# Substitutions in a minibinder against HigA

Target, the bacterial killer suppression protein HigA: MEIDFLIAKDKVFFEDFKQVTKTCGPENSKKLKNRLDDLDAAQSMEDMRKLPGHWEELKNKRAGQFSARLHGGMRLIVMPQKHPPPTKPDGGLDWSAIDSIYIVEMVDYHD

Starting minibinder, 73 residues: MKTFIQSIIDKETNEVVGKIEIDVDESYSDEKEMEYLKKPMAMIGVKEEDITFDGKKYTGPLNDLYNVIVEEV

A model of the two together, with the target as the first chain:
Amino acid sequence: MEIDFLIAKDKVFFEDFKQVTKTCGPENSKKLKNRLDDLDAAQSMEDMRKLPGHWEELKNKRAGQFSARLHGGMRLIVMPQKHPPPTKPDGGLDWSAIDSIYIVEMVDYHD
Amino acid sequence: MKTFIQSIIDKETNEVVGKIEIDVDESYSDEKEMEYLKKPMAMIGVKEEDITFDGKKYTGPLNDLYNVIVEEV
């Protein structure tokens, strides 16, 4: 699917395997590469449901964003490029209608 | 529909480092439009209590590096 970066200059870091390894460790850099390759190959966010990473919708003030697990407590955050994001009648995101995303950030969750 | 651009601005350089295009229903009252535009600011990390409006644009701090500005195209 179409992938871009919410903060344009972050592309340099996210695509630099050596810098990600140096900053976050080798397990997180490997997982990040795998998540990015899977996103690139997918037709929509719906394809991510059957792939590694436990992709899920975030809630509360992050509602409209998705997270995937990396290594340890580290998560990859992405969001639809279109706002408002497409939704189903029940109010949840329509994953099959999301085919263009921003990479937002990596976040370390302690939970 | 009317279109706003949400811009992420580097505080030191004043460069735009990211953008989100936001479509808003033209039938919204000014108050409903304001509440609607605060949501995507909050989604990326701007505290709603820190958002100000000067009659033209919405502004809020994102973090130590970036501010967020929302303005109609």

The site on HigA includes L6, I7, A8 and K9, the loop from K61 to Q65, the strand residues M79 and Y102, and a loop carrying Q81, H83, P84 and P85. The binder faces it with strands 1, 2 and 4 and helix 1. Every structure and binding outcome here comes from computation rather than experiment.

Each trial is compared with the parent, the best design up to that point.

## Trial 1: S7K

What is S7K predicted to do to the binder's affinity for HigA?

Prediction: Nothing meaningful; affinity holds steady. Binder position 7 lies in strand 1, where neither serine nor the longer, positively charged lysine makes a lasting contact with the target. The starting design remains the parent.

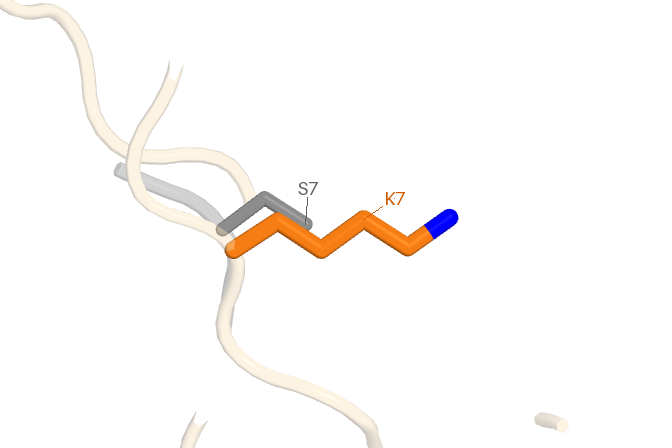
S7K, with the old side chain gray and the new one orange; target residues, blue in the close-ups, are too distant to appear here. The close-ups each come from a single predicted structure, whose polar contacts are dashed; only those that persist from model to model count as bonds in the text.

## Trial 2: I8V/K19M

Is modelled binding enhanced by I8V/K19M?

Prediction: No, it is diminished. In the parent, I8 in strand 1 rests against target L6 and I7, and K19 in strand 2 has a backbone hydrogen bond with target Y102. The variant cannot be placed reliably, so its contacts are unknown. Valine may fill the hydrophobic space less completely, while methionine removes a charge but could retain a backbone bond. Neither effect is isolated, and both substitutions are dropped.

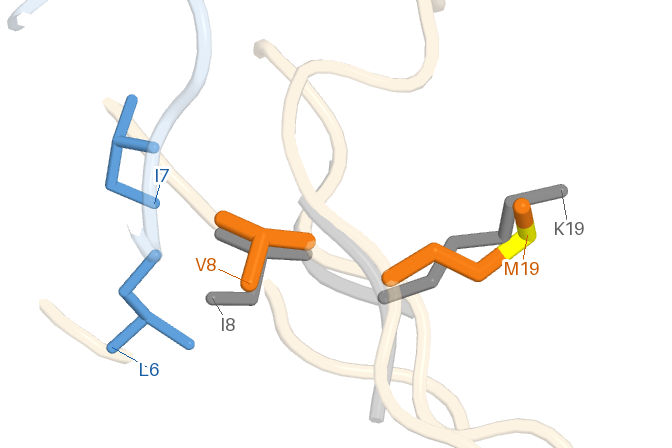
I8V/K19M, shown with target L6 and I7.

## Trial 3: G60A

Hypothetically, would G60A make this binder worse at binding HigA or better?

Prediction: Neither better nor worse. Binder position 60, in strand 3, has no persistent target contact as glycine or alanine. Elsewhere, binder I44 loses its contact with target L6 at no evident cost. The parent keeps G60.

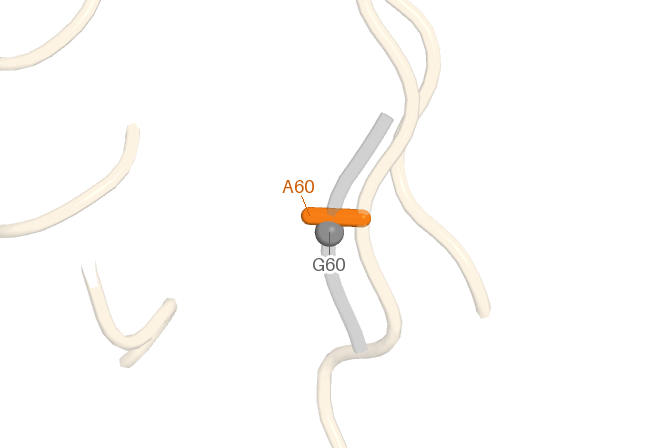
G60A, with no target residue near enough to draw.

## Trial 4: D10Q/G18I

Is D10Q/G18I expected to increase affinity for the target?

Prediction: No; a large decrease is expected. Binder D10 in strand 1 forms a salt bridge with target K9, while G18 in strand 2 only grazes target L6. Glutamine removes the negative charge, and isoleucine adds branched bulk where there may be little room. Either could matter, but the variant has no dependable pose to check. The parent stands.

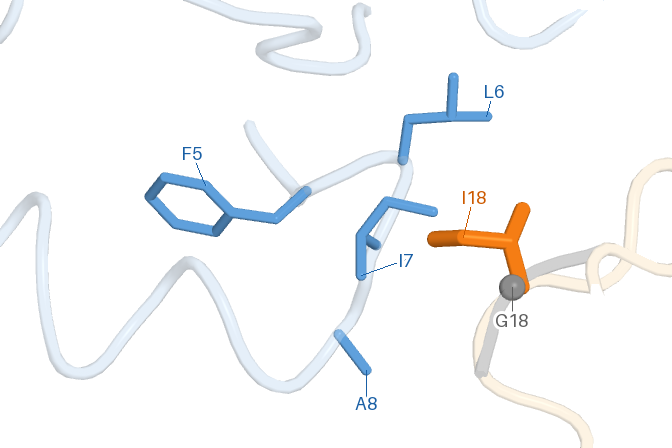
G18I, with the variant laid onto the parent's pose beside target F5, L6, I7 and A8.

## Trial 5: I8A

Would I8A be preferred over the parent for engaging HigA?

Prediction: No, the parent is expected to bind better. Binder I8 meets the hydrophobic target residues L6 and I7, which alanine's single methyl group probably cannot cover, although the variant's placement is uncertain. This isolates a cost of shortening position 8 and agrees with the decline seen for I8V/K19M. Isoleucine stays.

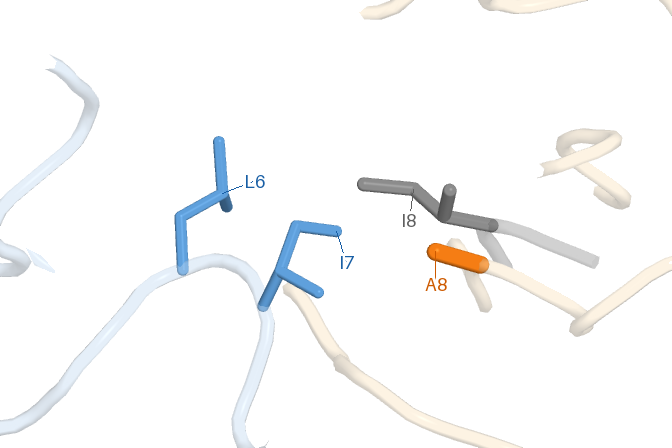
I8A, shown with target L6 and I7.

## Trial 6: P40Y

Is P40Y worth pursuing for predicted binding?

Prediction: Not for binding, which is about unchanged. Binder P40 in helix 1 lies against target H83, and tyrosine does the same. Binder I20 also takes over from I22 in touching H83. The aromatic ring seems to rearrange packing around the histidine without improving it, and it is not kept.

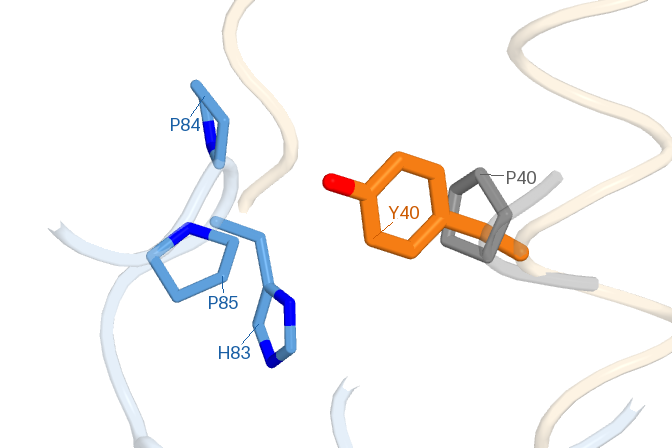
P40Y beside target H83, P84 and P85.

## Trial 7: M43D

What does M43D do to the binder's computed affinity?

Prediction: It lowers it sharply. From helix 1, binder M43 nestles against target R62, G64, Q65 and M79, with a backbone hydrogen bond to Q65. No trustworthy arrangement emerges with aspartate. Its short side chain probably cannot fill methionine's space, and burying its charge would be costly even with target R62 nearby. M43 is retained.

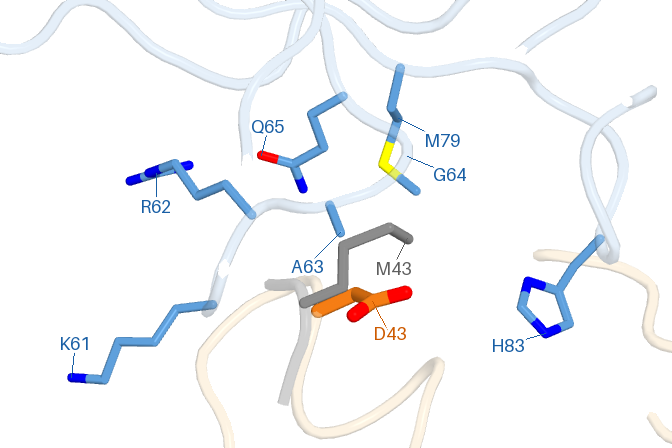
M43D with the target's K61 to Q65 loop, M79 and H83.

## Trial 8: I22L/Y66M

Is predicted binding to HigA enhanced by I22L/Y66M?

Prediction: No, it is greatly diminished. Binder I22 in strand 2 contacts target H83, and Y66 in strand 4 lies against target I7 and K9. Leucine moves a branch point, while methionine replaces a broad ring with a flexible chain. Both are hydrophobic, so shape may be the problem, but the variant's pose is unresolved and the two effects cannot be separated. Neither is kept.

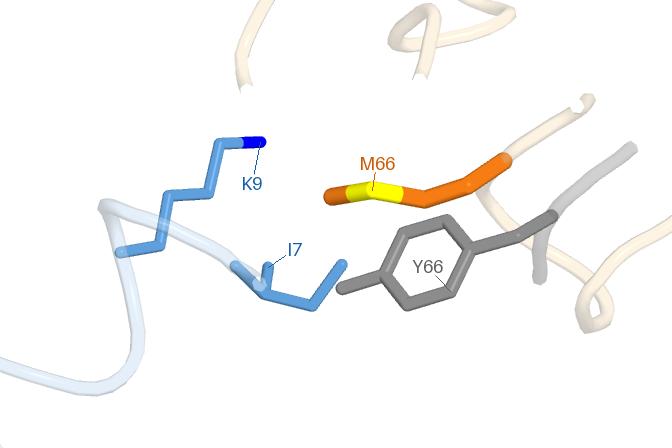
Y66M beside target I7 and K9.

## Trial 9: G18S/M43V

Hypothetically, would G18S/M43V make binding worse or better?

Prediction: Much worse. Serine adds a polar side chain where binder G18 skims target L6. Valine keeps position 43 hydrophobic, but it is less suited to a helix and may lack methionine's reach toward target R62, G64, Q65 and M79. The variant cannot be positioned with confidence, and either substitution could be responsible. The parent is unchanged.

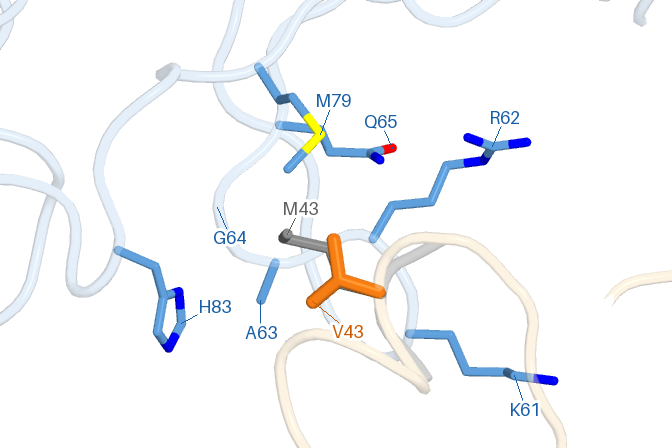
M43V with target K61 to Q65, M79 and H83.

## Trial 10: Q6L

Is Q6L expected to increase the binder's affinity?

Prediction: Yes, a large increase is expected. Binder position 6, in strand 1, makes no stable target contact before or after, so contacts do not explain the gain. One possibility is that hydrophobic leucine improves the binder's own packing. Q6L is carried forward into the new parent.

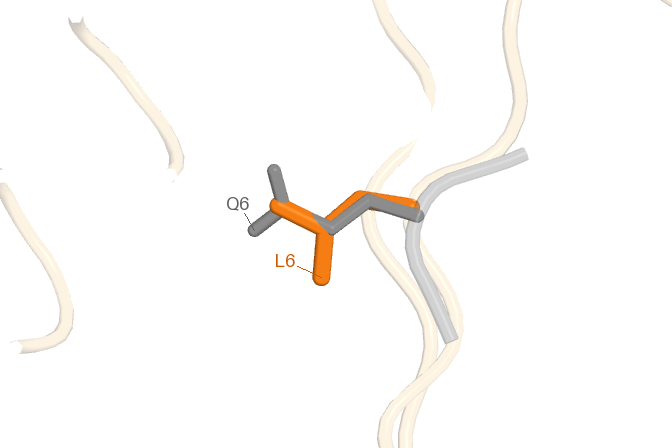
Q6L, with no target residue close enough to show.

## Trial 11: V17R

Would V17R be preferred over the parent for engaging the target?

Prediction: No, the parent binds better in the model. Binder V17 in strand 2 sits against target I7 and forms a backbone-to-backbone hydrogen bond with target A8. Arginine keeps that bond but loses the packing and brings a positive charge near target K9. Binder Y36 also loses contact with target H83. Poorer packing and charge repulsion plausibly explain the decline, and V17 stays.

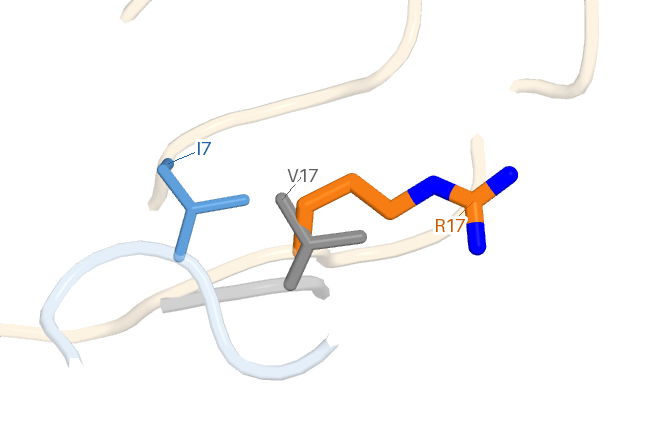
V17R beside target I7.

## Trial 12: D10F/I22Q

Is D10F/I22Q worth pursuing for binding?

Prediction: No, it is expected to bind far worse. In this parent, D10 only brushes target K9, and phenylalanine does no more. Polar glutamine turns binder I22's packing against target H83 into a glancing contact. Binder Y36 and P40 lose H83 while I20 and M43 gain it, and binder I44 gains target M79. Disturbance around H83 may contribute, although neither substitution is tested alone. Both are discarded.

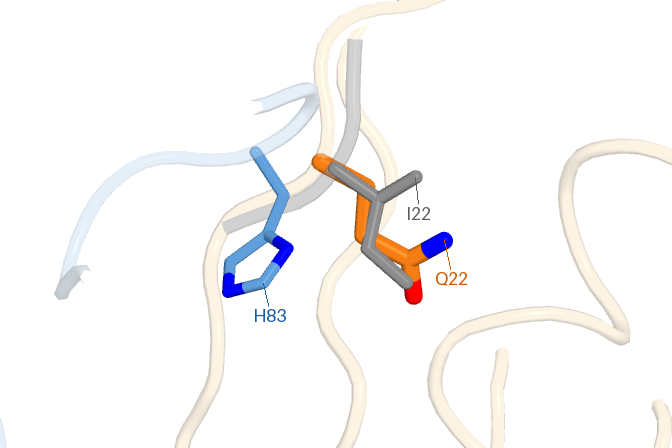
I22Q beside target H83.

## Trial 13: T3K/S7K

What does T3K/S7K do to modelled affinity for HigA?

Prediction: It raises it. Both binder positions are in strand 1, and neither holds a target contact before or after, so the contacts offer no explanation. The lysines may act through overall charge. S7K alone was neutral in the starting design, which hints at T3K or the combination, but the parent has changed since then. Both join Q6L in the new parent.

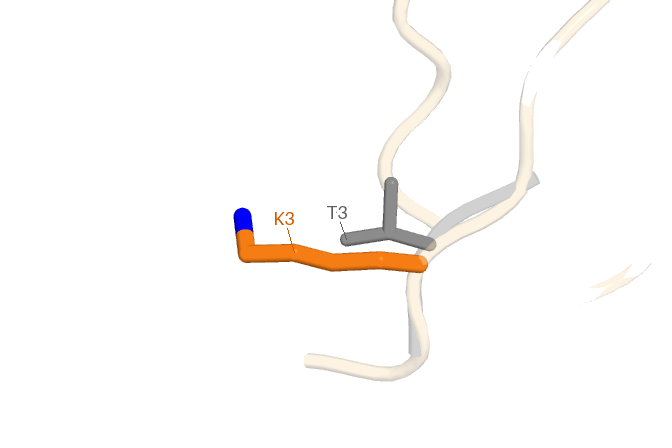
T3K, with no target residue within drawing distance.

## Trial 14: E21H/M43S

Is computed binding enhanced by E21H/M43S?

Prediction: No, it is strongly diminished. In this parent, E21 in strand 2 lies against target K82, forms a salt bridge with it, and shares a backbone hydrogen bond with target H83. Histidine only grazes target Q81 and H83. At binder position 43, serine has a backbone hydrogen bond to target Q65 but loses methionine's packing with target R62, G64, Q65 and M79. Either set of losses could explain the drop, and the parent stands.

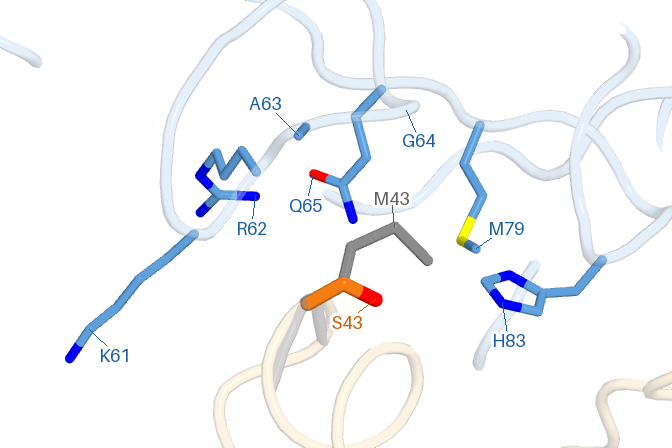
M43S with target K61 to Q65, M79 and H83.

## Trial 15: P40V

Hypothetically, would P40V make this binder worse at binding HigA or better?

Prediction: Better. Valine gives up binder P40's contact with target H83 and makes no steady one of its own. Binder I20 and M43 now meet H83, while Y36 loses its packing and E21 its backbone bond with that histidine. Valine may let H83 settle more favorably, though I20 and M43 also gained it in the much poorer D10F/I22Q. Removing a helix proline is not a full explanation either, since P40Y was neutral in an earlier parent. P40V is carried forward.

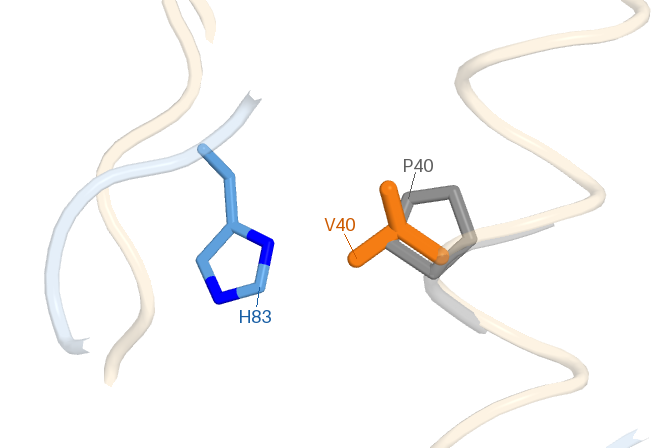
P40V, shown with target H83.

## Trial 16: D23T

Is D23T expected to increase affinity for HigA?

Prediction: No; no real change is expected. Binder D23 in strand 2 and target H83 share a hydrogen bond between their backbones, and threonine preserves it. That bond uses neither side chain, which probably explains the tolerance. The parent keeps D23.

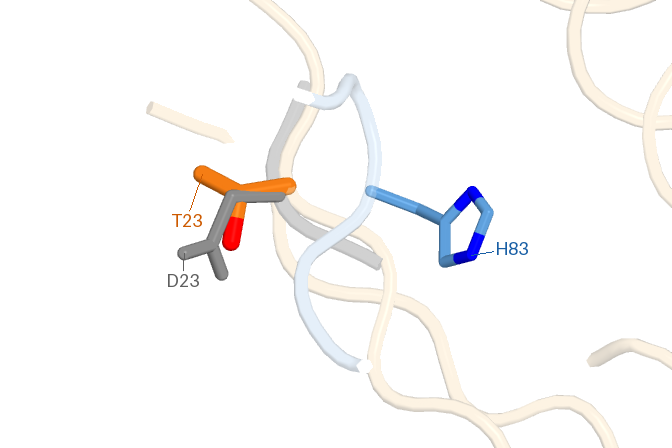
D23T beside target H83.

## The design with T3K/Q6L/S7K/P40V

The best design overall is predicted to bind far better than the start, and its interface is modelled with confidence.

Final sequence: MKKFILKIIDKETNEVVGKIEIDVDESYSDEKEMEYLKKVMAMIGVKEEDITFDGKKYTGPLNDLYNVIVEEV

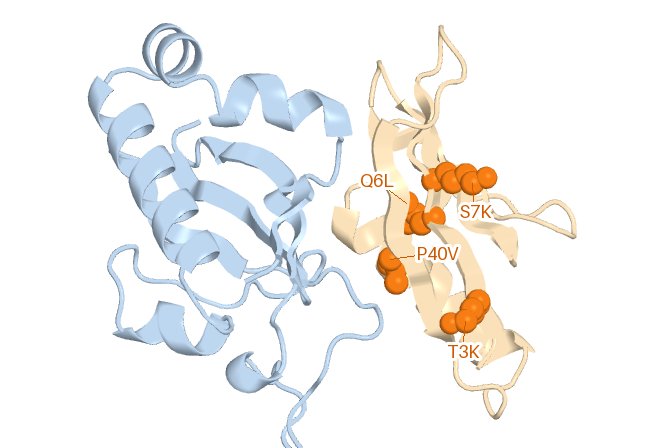
The whole final complex, with HigA pale blue, the binder pale orange and the side chains that differ from the start as orange spheres.

## What HigA wants from a binder

The predictions favor long, flexible, hydrophobic methionine at binder position 43, against target R62, G64, Q65 and M79. They also favor hydrophobic cover for target L6 and I7, with isoleucine at binder position 8 and valine at 17. Binder I20, Y36, I44 and Y66 add nonpolar or aromatic packing, and D10 pairs with target K9, though none of these is tested alone. Backbone hydrogen bonds link binder positions 17, 19 and 23 to target A8, Y102 and H83.

The favored substitutions, leucine at binder position 6, the lysine pair at 3 and 7, and valine at 40, make no steady target contact themselves, so positions outside the contact surface deserve attention too.

The predictions argue against shortening binder I8, putting aspartate at 43, or placing arginine at 17 near target K9. Less certainly, because the evidence comes from paired substitutions, they also disfavor other short side chains at 43, enlarging G18, and replacing D10, E21, I22 or Y66.